# Mutating a minibinder against CcmA

The starting design is a 64-residue minibinder, with a strand near its N-terminus and two helices further along, and it has no well-defined position on its target. That target is CcmA from Spirochaetaceae, an integral membrane protein involved in determining cell shape.

Target sequence, possibly a single domain: MSDLRVRNIDEDEIDTVLGEDVEFQGDISFDNLVLIKGQVNGQLHSTSDVFISPTARVHAELDAQVISVKGSVQGDIRALRRLELFSTSSISGSIQTPDMIMQSGARFNGSCRMDVDSDMDIRSKGE

Starting binder: SDFRIILRFKNGKEIVIEDEEDIEEAMEEVAEFYDGDEKKIKKMENLLKALAKLMANAPIILKQ

This is the structural model for those sequences.
Amino acid sequence: MSDLRVRNIDEDEIDTVLGEDVEFQGDISFDNLVLIKGQVNGQLHSTSDVFISPTARVHAELDAQVISVKGSVQGDIRALRRLELFSTSSISGSIQTPDMIMQSGARFNGSCRMDVDSDMDIRSKGE
Amino acid sequence: SDFRIILRFKNGKEIVIEDEEDIEEAMEEVAEFYDGDEKKIKKMENLLKALAKLMANAPIILKQ
């Protein structure tokens, strides 16, 4: 499996970084690429992509276009375009995404739906 | 406020951010907290600015 668009991310090119020394609690929305290296509890949404580093501990609902996971996530993941589970990732909970890449070694315990969610259906003219 | 951000530093100090006033306070102290590490300082300032924009423009993000 080779996707040349899925490569190492240069942290200096990402505008929003929740570093290892950050613990977020609550609900937050961003309109850009987000790198999570710390702890997140609650809900995190991005209109773009979310990257979860190996040091991250996420207990949250995640909602973004592409979600790339190298760390730990417990909760519900909604990746509108694609979910990428790297070999170091550990996911517990539910996944909703039309497309998924899972590397050998990734751990997932829960349920996965790969159909279009009615709330995420951008093909219908209704909002 | 329906959210908070806790910045935990290696010296044991914590900053709790729940509103824009807390962000302004954190901005003033960022350089001291990171002991001159310019990359960490820049990243933290960018995060704080992003949070300030969200607090000013998006009361809906606190809805659930």

All structures and mutation effects described here come from computer predictions, with nothing measured experimentally. Each variant is built on the best design so far, called the parent, and compared with it. Mutations are always in the binder.

## R to H at position 4, R to Y at 8, I to V at 61

Predicted affinity is lower. The binder trades two positive charges on its first strand for aromatic rings and shortens a loop residue. Neither version docks reliably, so contacts cannot explain the decline, and the starting design stays the parent.

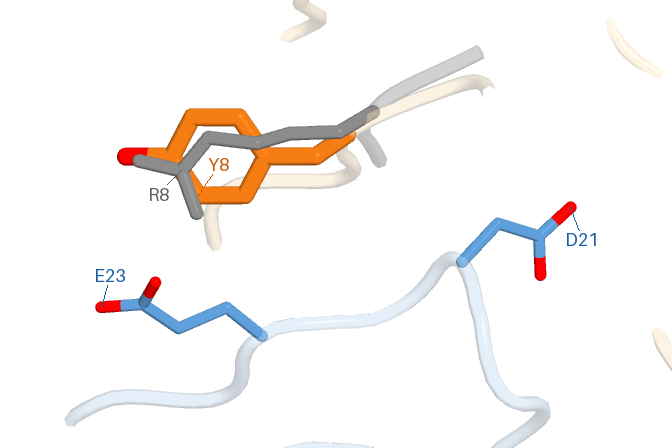
R to Y at position 8 is shown with target D21 and E23; in all close-ups the old side chain is gray, the new one orange and the target's residues blue. Here and below, any dashes link polar atoms that lie close in one sampled model; only those that persist from model to model count as bonds in the text.

## D to R at position 2, Y to W at 34, L to R at 47

The predicted effect is negative. This variant reverses a loop charge, enlarges a ring in the first helix and puts a charge in place of a hydrophobic residue in the second. Its placement remains uncertain, and it is dropped.

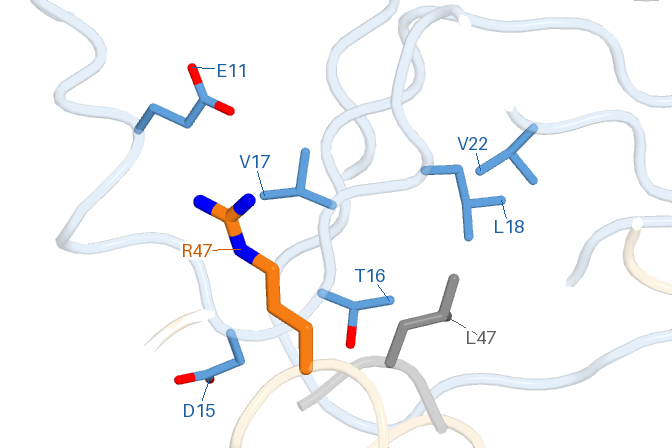
L to R at position 47 is shown with target E11, D15, T16, V17, L18 and V22.

## F to I at position 3, Y to F at 34, I to V at 61

These mutations lower predicted affinity. All keep hydrophobic side chains while removing a ring, a hydroxyl or a methyl group. No dependable interface emerges, and the parent is kept.

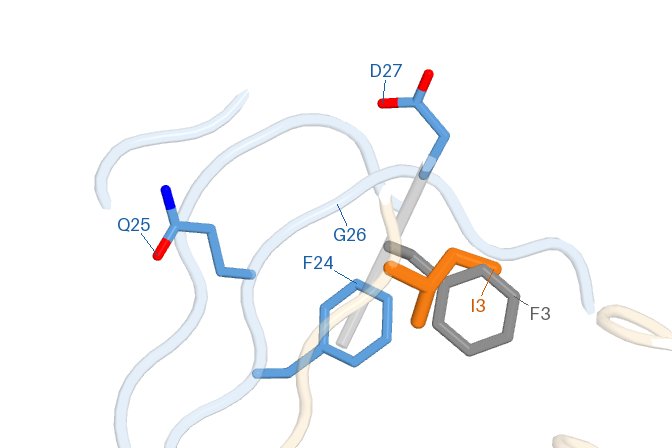
F to I at position 3 is shown with target F24, Q25, G26 and D27.

## D to E at position 2, R to Y at 4, Q to Y at 64

Predicted affinity is about the same. A longer acid and added tyrosines near the chain ends leave the binding position unresolved, and none is retained.

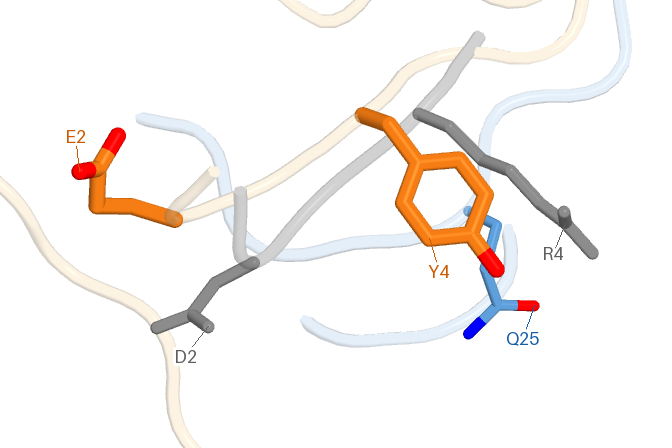
R to Y at position 4 and D to E at 2 are shown with target Q25.

## I to T at position 5, Y to A at 34, I to L at 61

Here the predicted effect is negative. The first strand becomes more polar and the first helix loses a large ring, but without a trustworthy complex the cause is unknown. The parent stands.

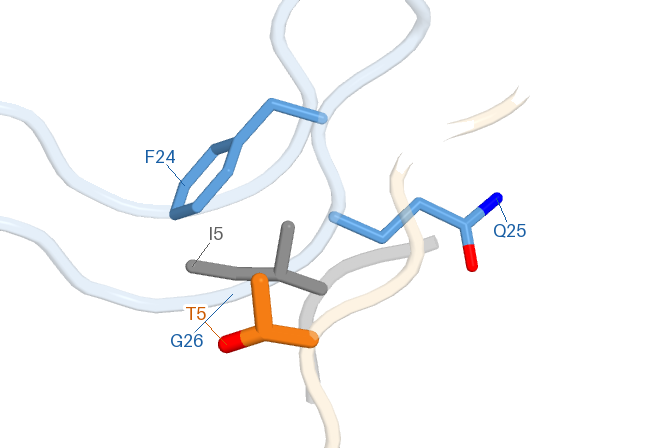
I to T at position 5 is shown with target F24, Q25 and G26, with the old binder overlaid on the new pose.

## F to Q at position 3, R to Y at 8, L to M at 51

The predicted effect is neutral. A polar loop residue, an aromatic strand residue and a more flexible helix residue still yield no settled placement, so the starting design continues.

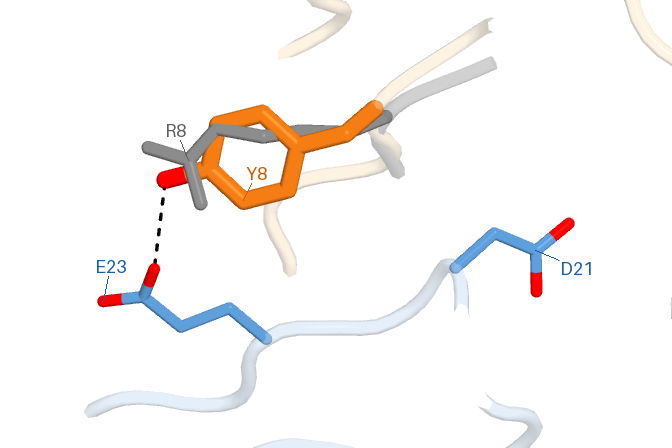
R to Y at position 8 is shown with target D21 and E23.

## F to L at position 3, R to A at 4, L to Y at 51

This variant has lower predicted affinity and is set aside. It shrinks side chains near the N-terminus and adds bulk to the second helix, with no reliable contacts to interpret.

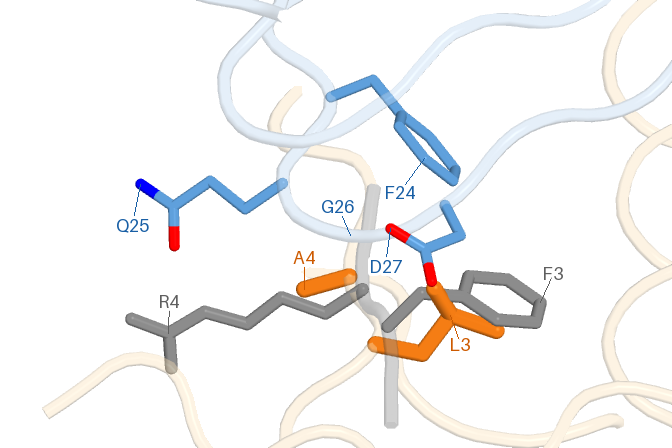
F to L at position 3 and R to A at 4 are shown with target F24, Q25, G26 and D27.

## I to V at position 5, A to N at 50, L to H at 54

Predicted affinity is much higher, and this variant becomes the parent. The binder now has a defined position. Its first strand pairs, backbone to backbone, with the target's strand around Q25, and V5 rests against target F24. On the second helix, N50 meets target F30 and H54 meets target S29.

A smaller strand residue may fit better against F24, and polar helix residues may suit the partly exposed edge of the site. Because the mutations arrive together, none can be given the credit.

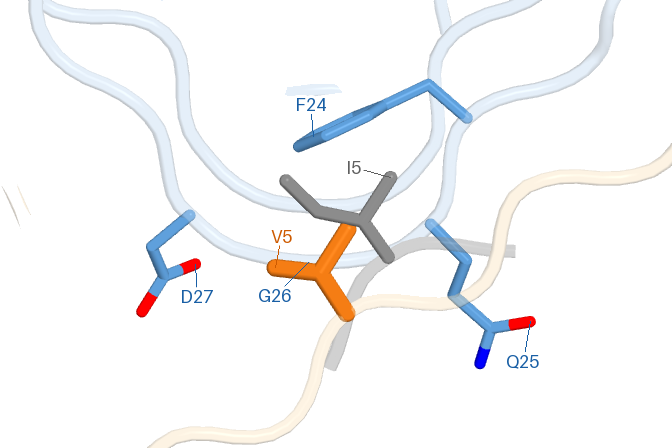
I to V at position 5 is shown with target F24, Q25, G26 and D27, with the old binder superimposed on the new pose.

## L to I at position 7, N to G at 46, K to M at 53

The predicted effect is strongly negative. Binder L7 lies against target F24, whereas I7 only grazes D21 and V22. G46 has no side chain to keep N46's hydrogen bond to the backbone of target D15, and neutral M53 cannot keep K53's salt bridge to target D31.

Elsewhere, binder K40 gains a salt bridge to target D21, but packing on D15, L18 and D21 is lost. The combined losses probably outweigh the gains, and the parent is kept.

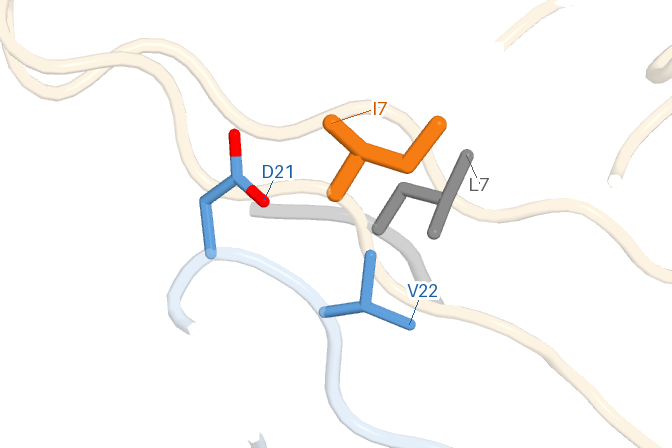
L to I at position 7 is shown with target D21 and V22, with the old binder overlaid on the new pose.

## V to I at position 5, N to T at 50

Predicted affinity is far lower, and the variant is discarded. Binder I5 still touches target F24, adding V22, and T50 still touches F30, but the binder slides. Its I6 now forms a backbone hydrogen bond with target E23 instead of Q25, its R4 takes over Q25, and its L7 leaves F24.

The strand pairing has slipped by two residues, a likely source of the loss. Either mutation, or both, could cause the slip.

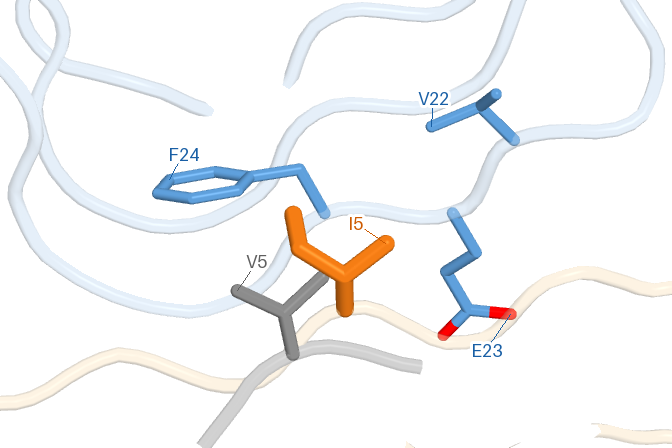
V to I at position 5 is shown with target V22, E23 and F24, with the old binder superimposed on the new pose.

## Y to F at position 34, K to R at 43, L to A at 51

Together these have a large negative predicted effect. Binder F34 sits closer to target V22 than Y34 does. R43 keeps the lysine's hydrogen bonds to the backbone of target E11 and I14, but loses its salt bridge to D12.

A51 gives up the leucine's contacts with target F24 and I28 and only brushes S29. Leaving that hydrophobic patch underfilled is a plausible cost, although it is not tested separately. The parent remains.

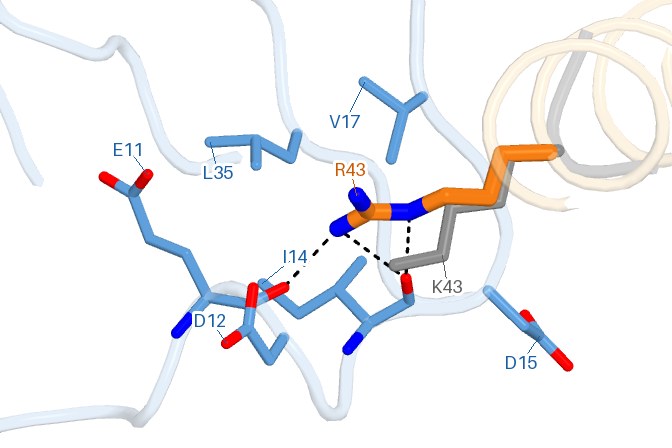
K to R at position 43 is shown with target E11, D12, I14, D15, V17 and L35.

## L to M at position 7, K to M at 10

Predicted affinity hardly changes. Binder M7 preserves the contact with target F24 and also reaches V22. M10 keeps the packing and backbone hydrogen bond with target D21, suggesting that the lysine's charge is dispensable here. Gains and losses nearby appear to balance, and neither mutation is carried forward.

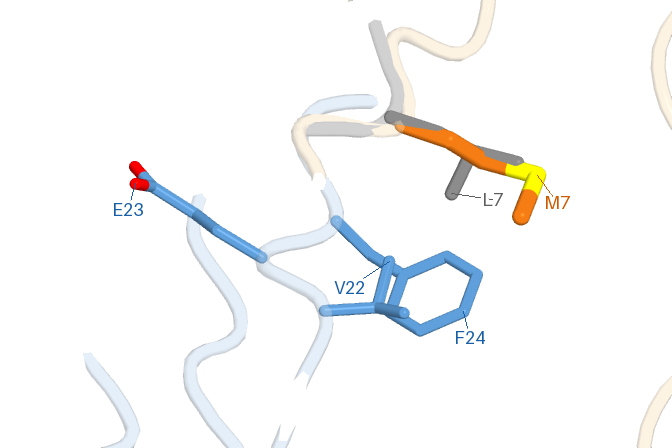
L to M at position 7 is shown with target V22, E23 and F24.

## F to L at position 9, K to Q at 43, N to D at 46

This combination sharply lowers predicted affinity. Binder L9 loses the phenylalanine's contact with target V22. Of the lysine's reach across target E11 to V17, Q43 retains only a hydrogen bond to E11. D46 loses N46's hold on target D15, as might be expected when a hydrogen-bond donor becomes an acid beside another acid.

The binder also shifts, and its K10 separates from target D21. The variant is not kept.

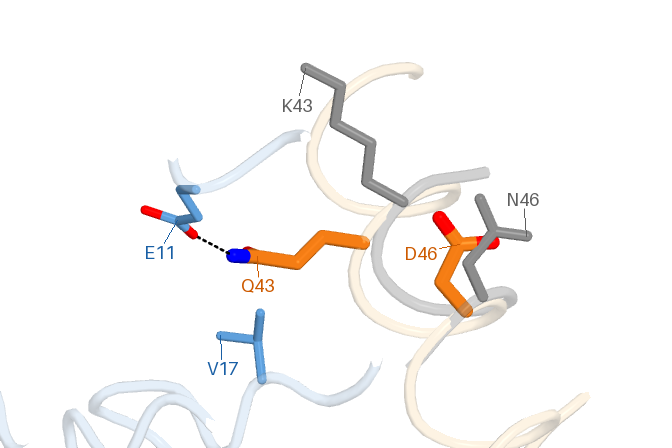
K to Q at position 43 and N to D at 46 are shown with target E11 and V17, with the old binder overlaid on the new pose.

## V to I at position 5, I to V at 6, L to T at 47

The predicted effect is roughly neutral, so the parent stays. Binder I5 contacts target I28 instead of F24, and V6 keeps the backbone bond to Q25. Isoleucine at 5 therefore does not always displace the strand.

Binder T47 gives up the leucine's packing on target L18 and I28, but keeps F30, touches T16 and hydrogen-bonds to the backbone of V17. This position seems able to trade some hydrophobic contact for a polar one.

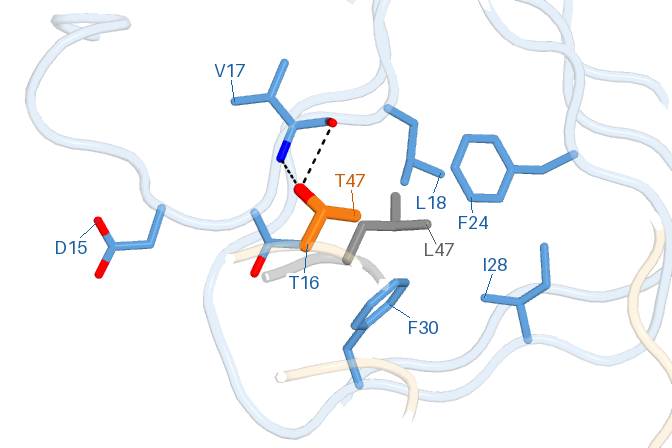
L to T at position 47 is shown with target D15, T16, V17, L18, F24, I28 and F30.

## K to Q at position 43, L to V at 51, L to M at 62

Predicted affinity is higher, and all three mutations pass into the new parent. Binder Q43 loses the lysine's bonds to target E11, D12 and I14, but stays against D15 and V17 and forms a backbone hydrogen bond with V17. V51, unlike the earlier alanine, still covers target F24 and I28. Position 62 has no lasting target contact in either form.

Binder L47 now touches target V17, and H54 bonds to the backbone of D27, so the helix may be seated more snugly. The result also suggests that Q43 alone does not explain the earlier drop with L9 and D46.

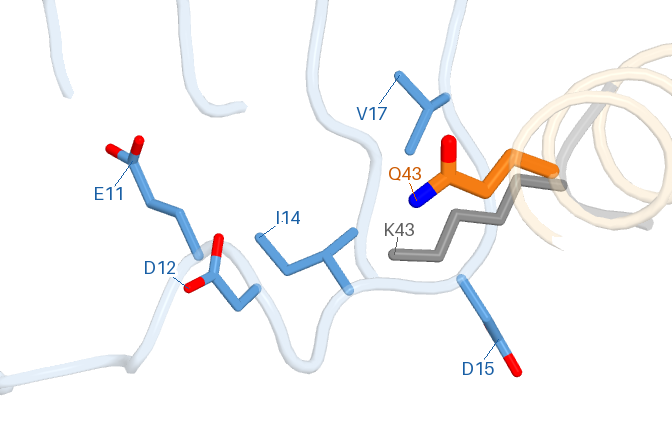
K to Q at position 43 is shown with target E11, D12, I14, D15 and V17.

## F to N at position 3, Q to W at 43

The predicted effect is positive, and this variant becomes the parent. Binder N3 gives up only a marginal contact with target D27. W43 loses the backbone bond to target V17 but spreads across D15, V17 and G19, while binder Y34 gains a hydrogen bond to target D21.

A broad ring can lie close over glycine, which has no side chain in the way. That may offset some packing lost elsewhere, though N3 could also contribute.

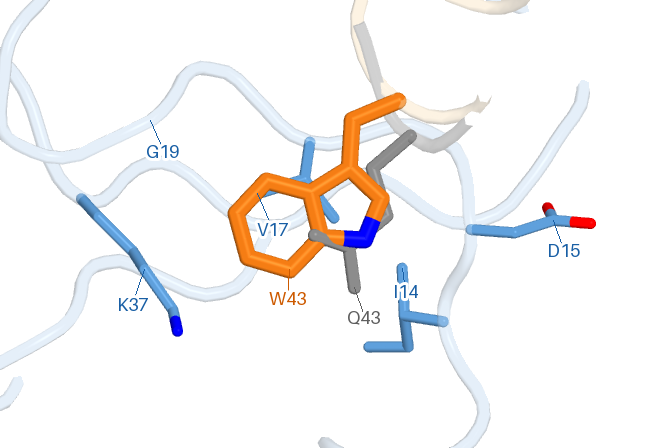
Q to W at position 43 is shown with target I14, D15, V17, G19 and K37.

## L to I at position 7, W to Q at 43

With this pair, predicted affinity is lower. Binder I7 keeps the leucine's contact with target F24, while Q43 touches only V17, giving up D15 and G19. This supports a role for the tryptophan's larger surface, although I7 may share responsibility. The parent keeps L7 and W43.

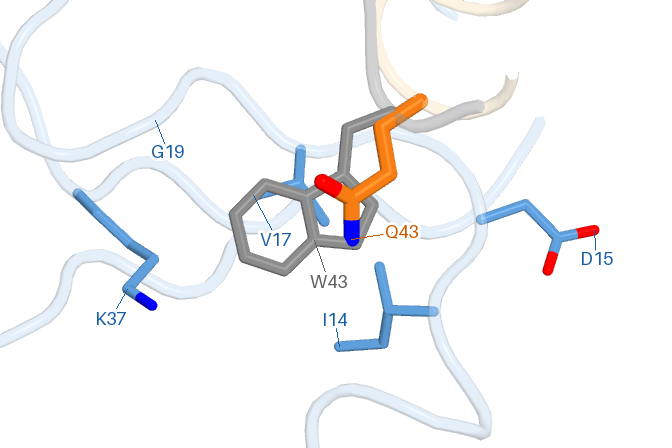
W to Q at position 43 is shown with target I14, D15, V17, G19 and K37.

## R to D at position 8, M to D at 44, N to L at 50

The predicted effect is strongly negative, and the binder no longer has a reliable placement. In the parent, R8 pairs with the backbone of target E23, forms a salt bridge with its side chain and hydrogen-bonds to Q25. An aspartate there would face a like charge.

D44 adds another acid where methionine skims target V17 and V22, and L50 replaces the asparagine lying on I28 and F30. Any of these could contribute, and none is kept.

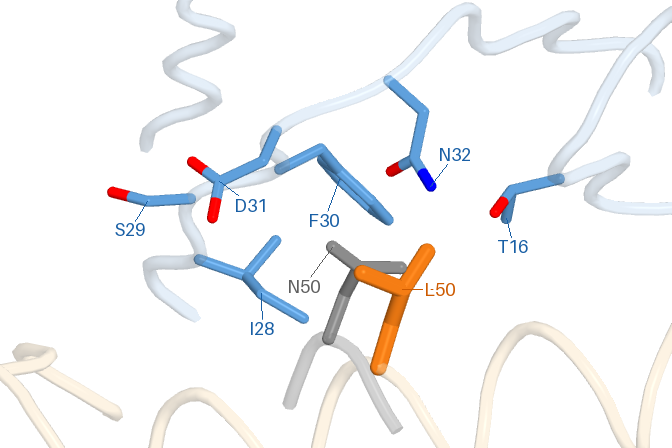
N to L at position 50 is shown with target T16, I28, S29, F30, D31 and N32.

## I to A at position 6, K to E at 10, N to G at 50

Predicted affinity is much lower, and the parent stands. Binder A6 keeps the backbone bond to target Q25 but loses the isoleucine's packing. E10 stays bonded to target D21 while bringing a negative charge close to it, which the tolerated methionine does not do.

G50 gains a backbone bond to target S29, but leaves I28 and F30 and may loosen the helix. Backbone bonds evidently do not make up for these combined changes.

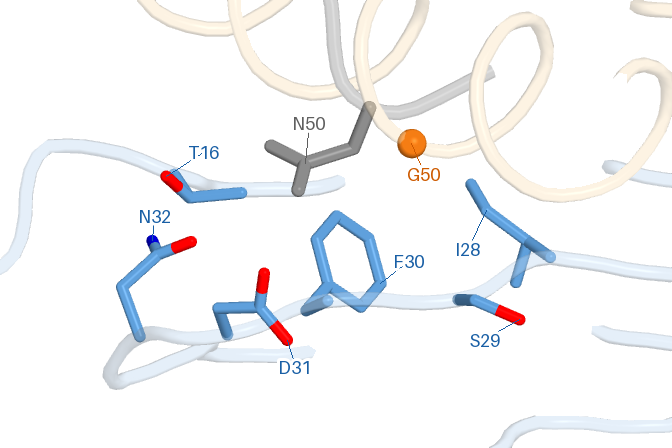
N to G at position 50 is shown with target T16, I28, S29, F30, D31 and N32.

## The resulting design and what CcmA favors

The best design is the variant that introduces N3 and W43. It also inherits V5, N50, V51, H54 and M62, and has a confidently modelled interface with far higher predicted affinity than the start.

Final binder: SDNRVILRFKNGKEIVIEDEEDIEEAMEEVAEFYDGDEKKIKWMENLLKNVAKHMANAPIIMKQ

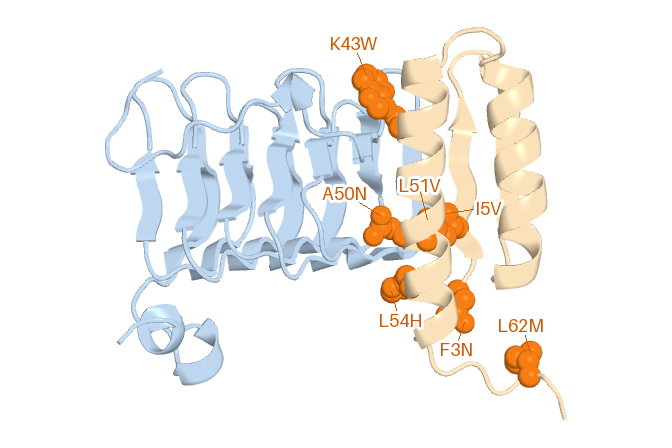
The final complex is shown with the target in pale blue, the binder in pale orange and the side chains that differ from the start as orange spheres.

The predictions favor a binder strand paired with target D21 to Q25 through the backbones of positions 6, 8 and 10. Hydrophobic V5 and L7 cover target F24, and F9 covers V22. Binder R8 complements target E23, while Y34, from the first helix, hydrogen-bonds to D21.

On the second helix, they favor a broad ring at 43 over target D15, V17 and G19, and a medium-sized hydrophobic residue at 51 against F24 and I28. L47 and N50 cover target I28 and F30, with threonine tolerated at 47 in one combination. Polar residues line the edge: binder N46 bonds to the backbone of target D15, K53 pairs with D31, and H54 bonds to S29.

The predictions disfavor acids at binder positions 8, 10 and 46, which face acidic target residues, as well as very small side chains at 46, 50 and 51 and a shifted strand pairing. Every variant that replaces N50 has much lower predicted affinity. Since all variants combine mutations, these single-position preferences remain inferences.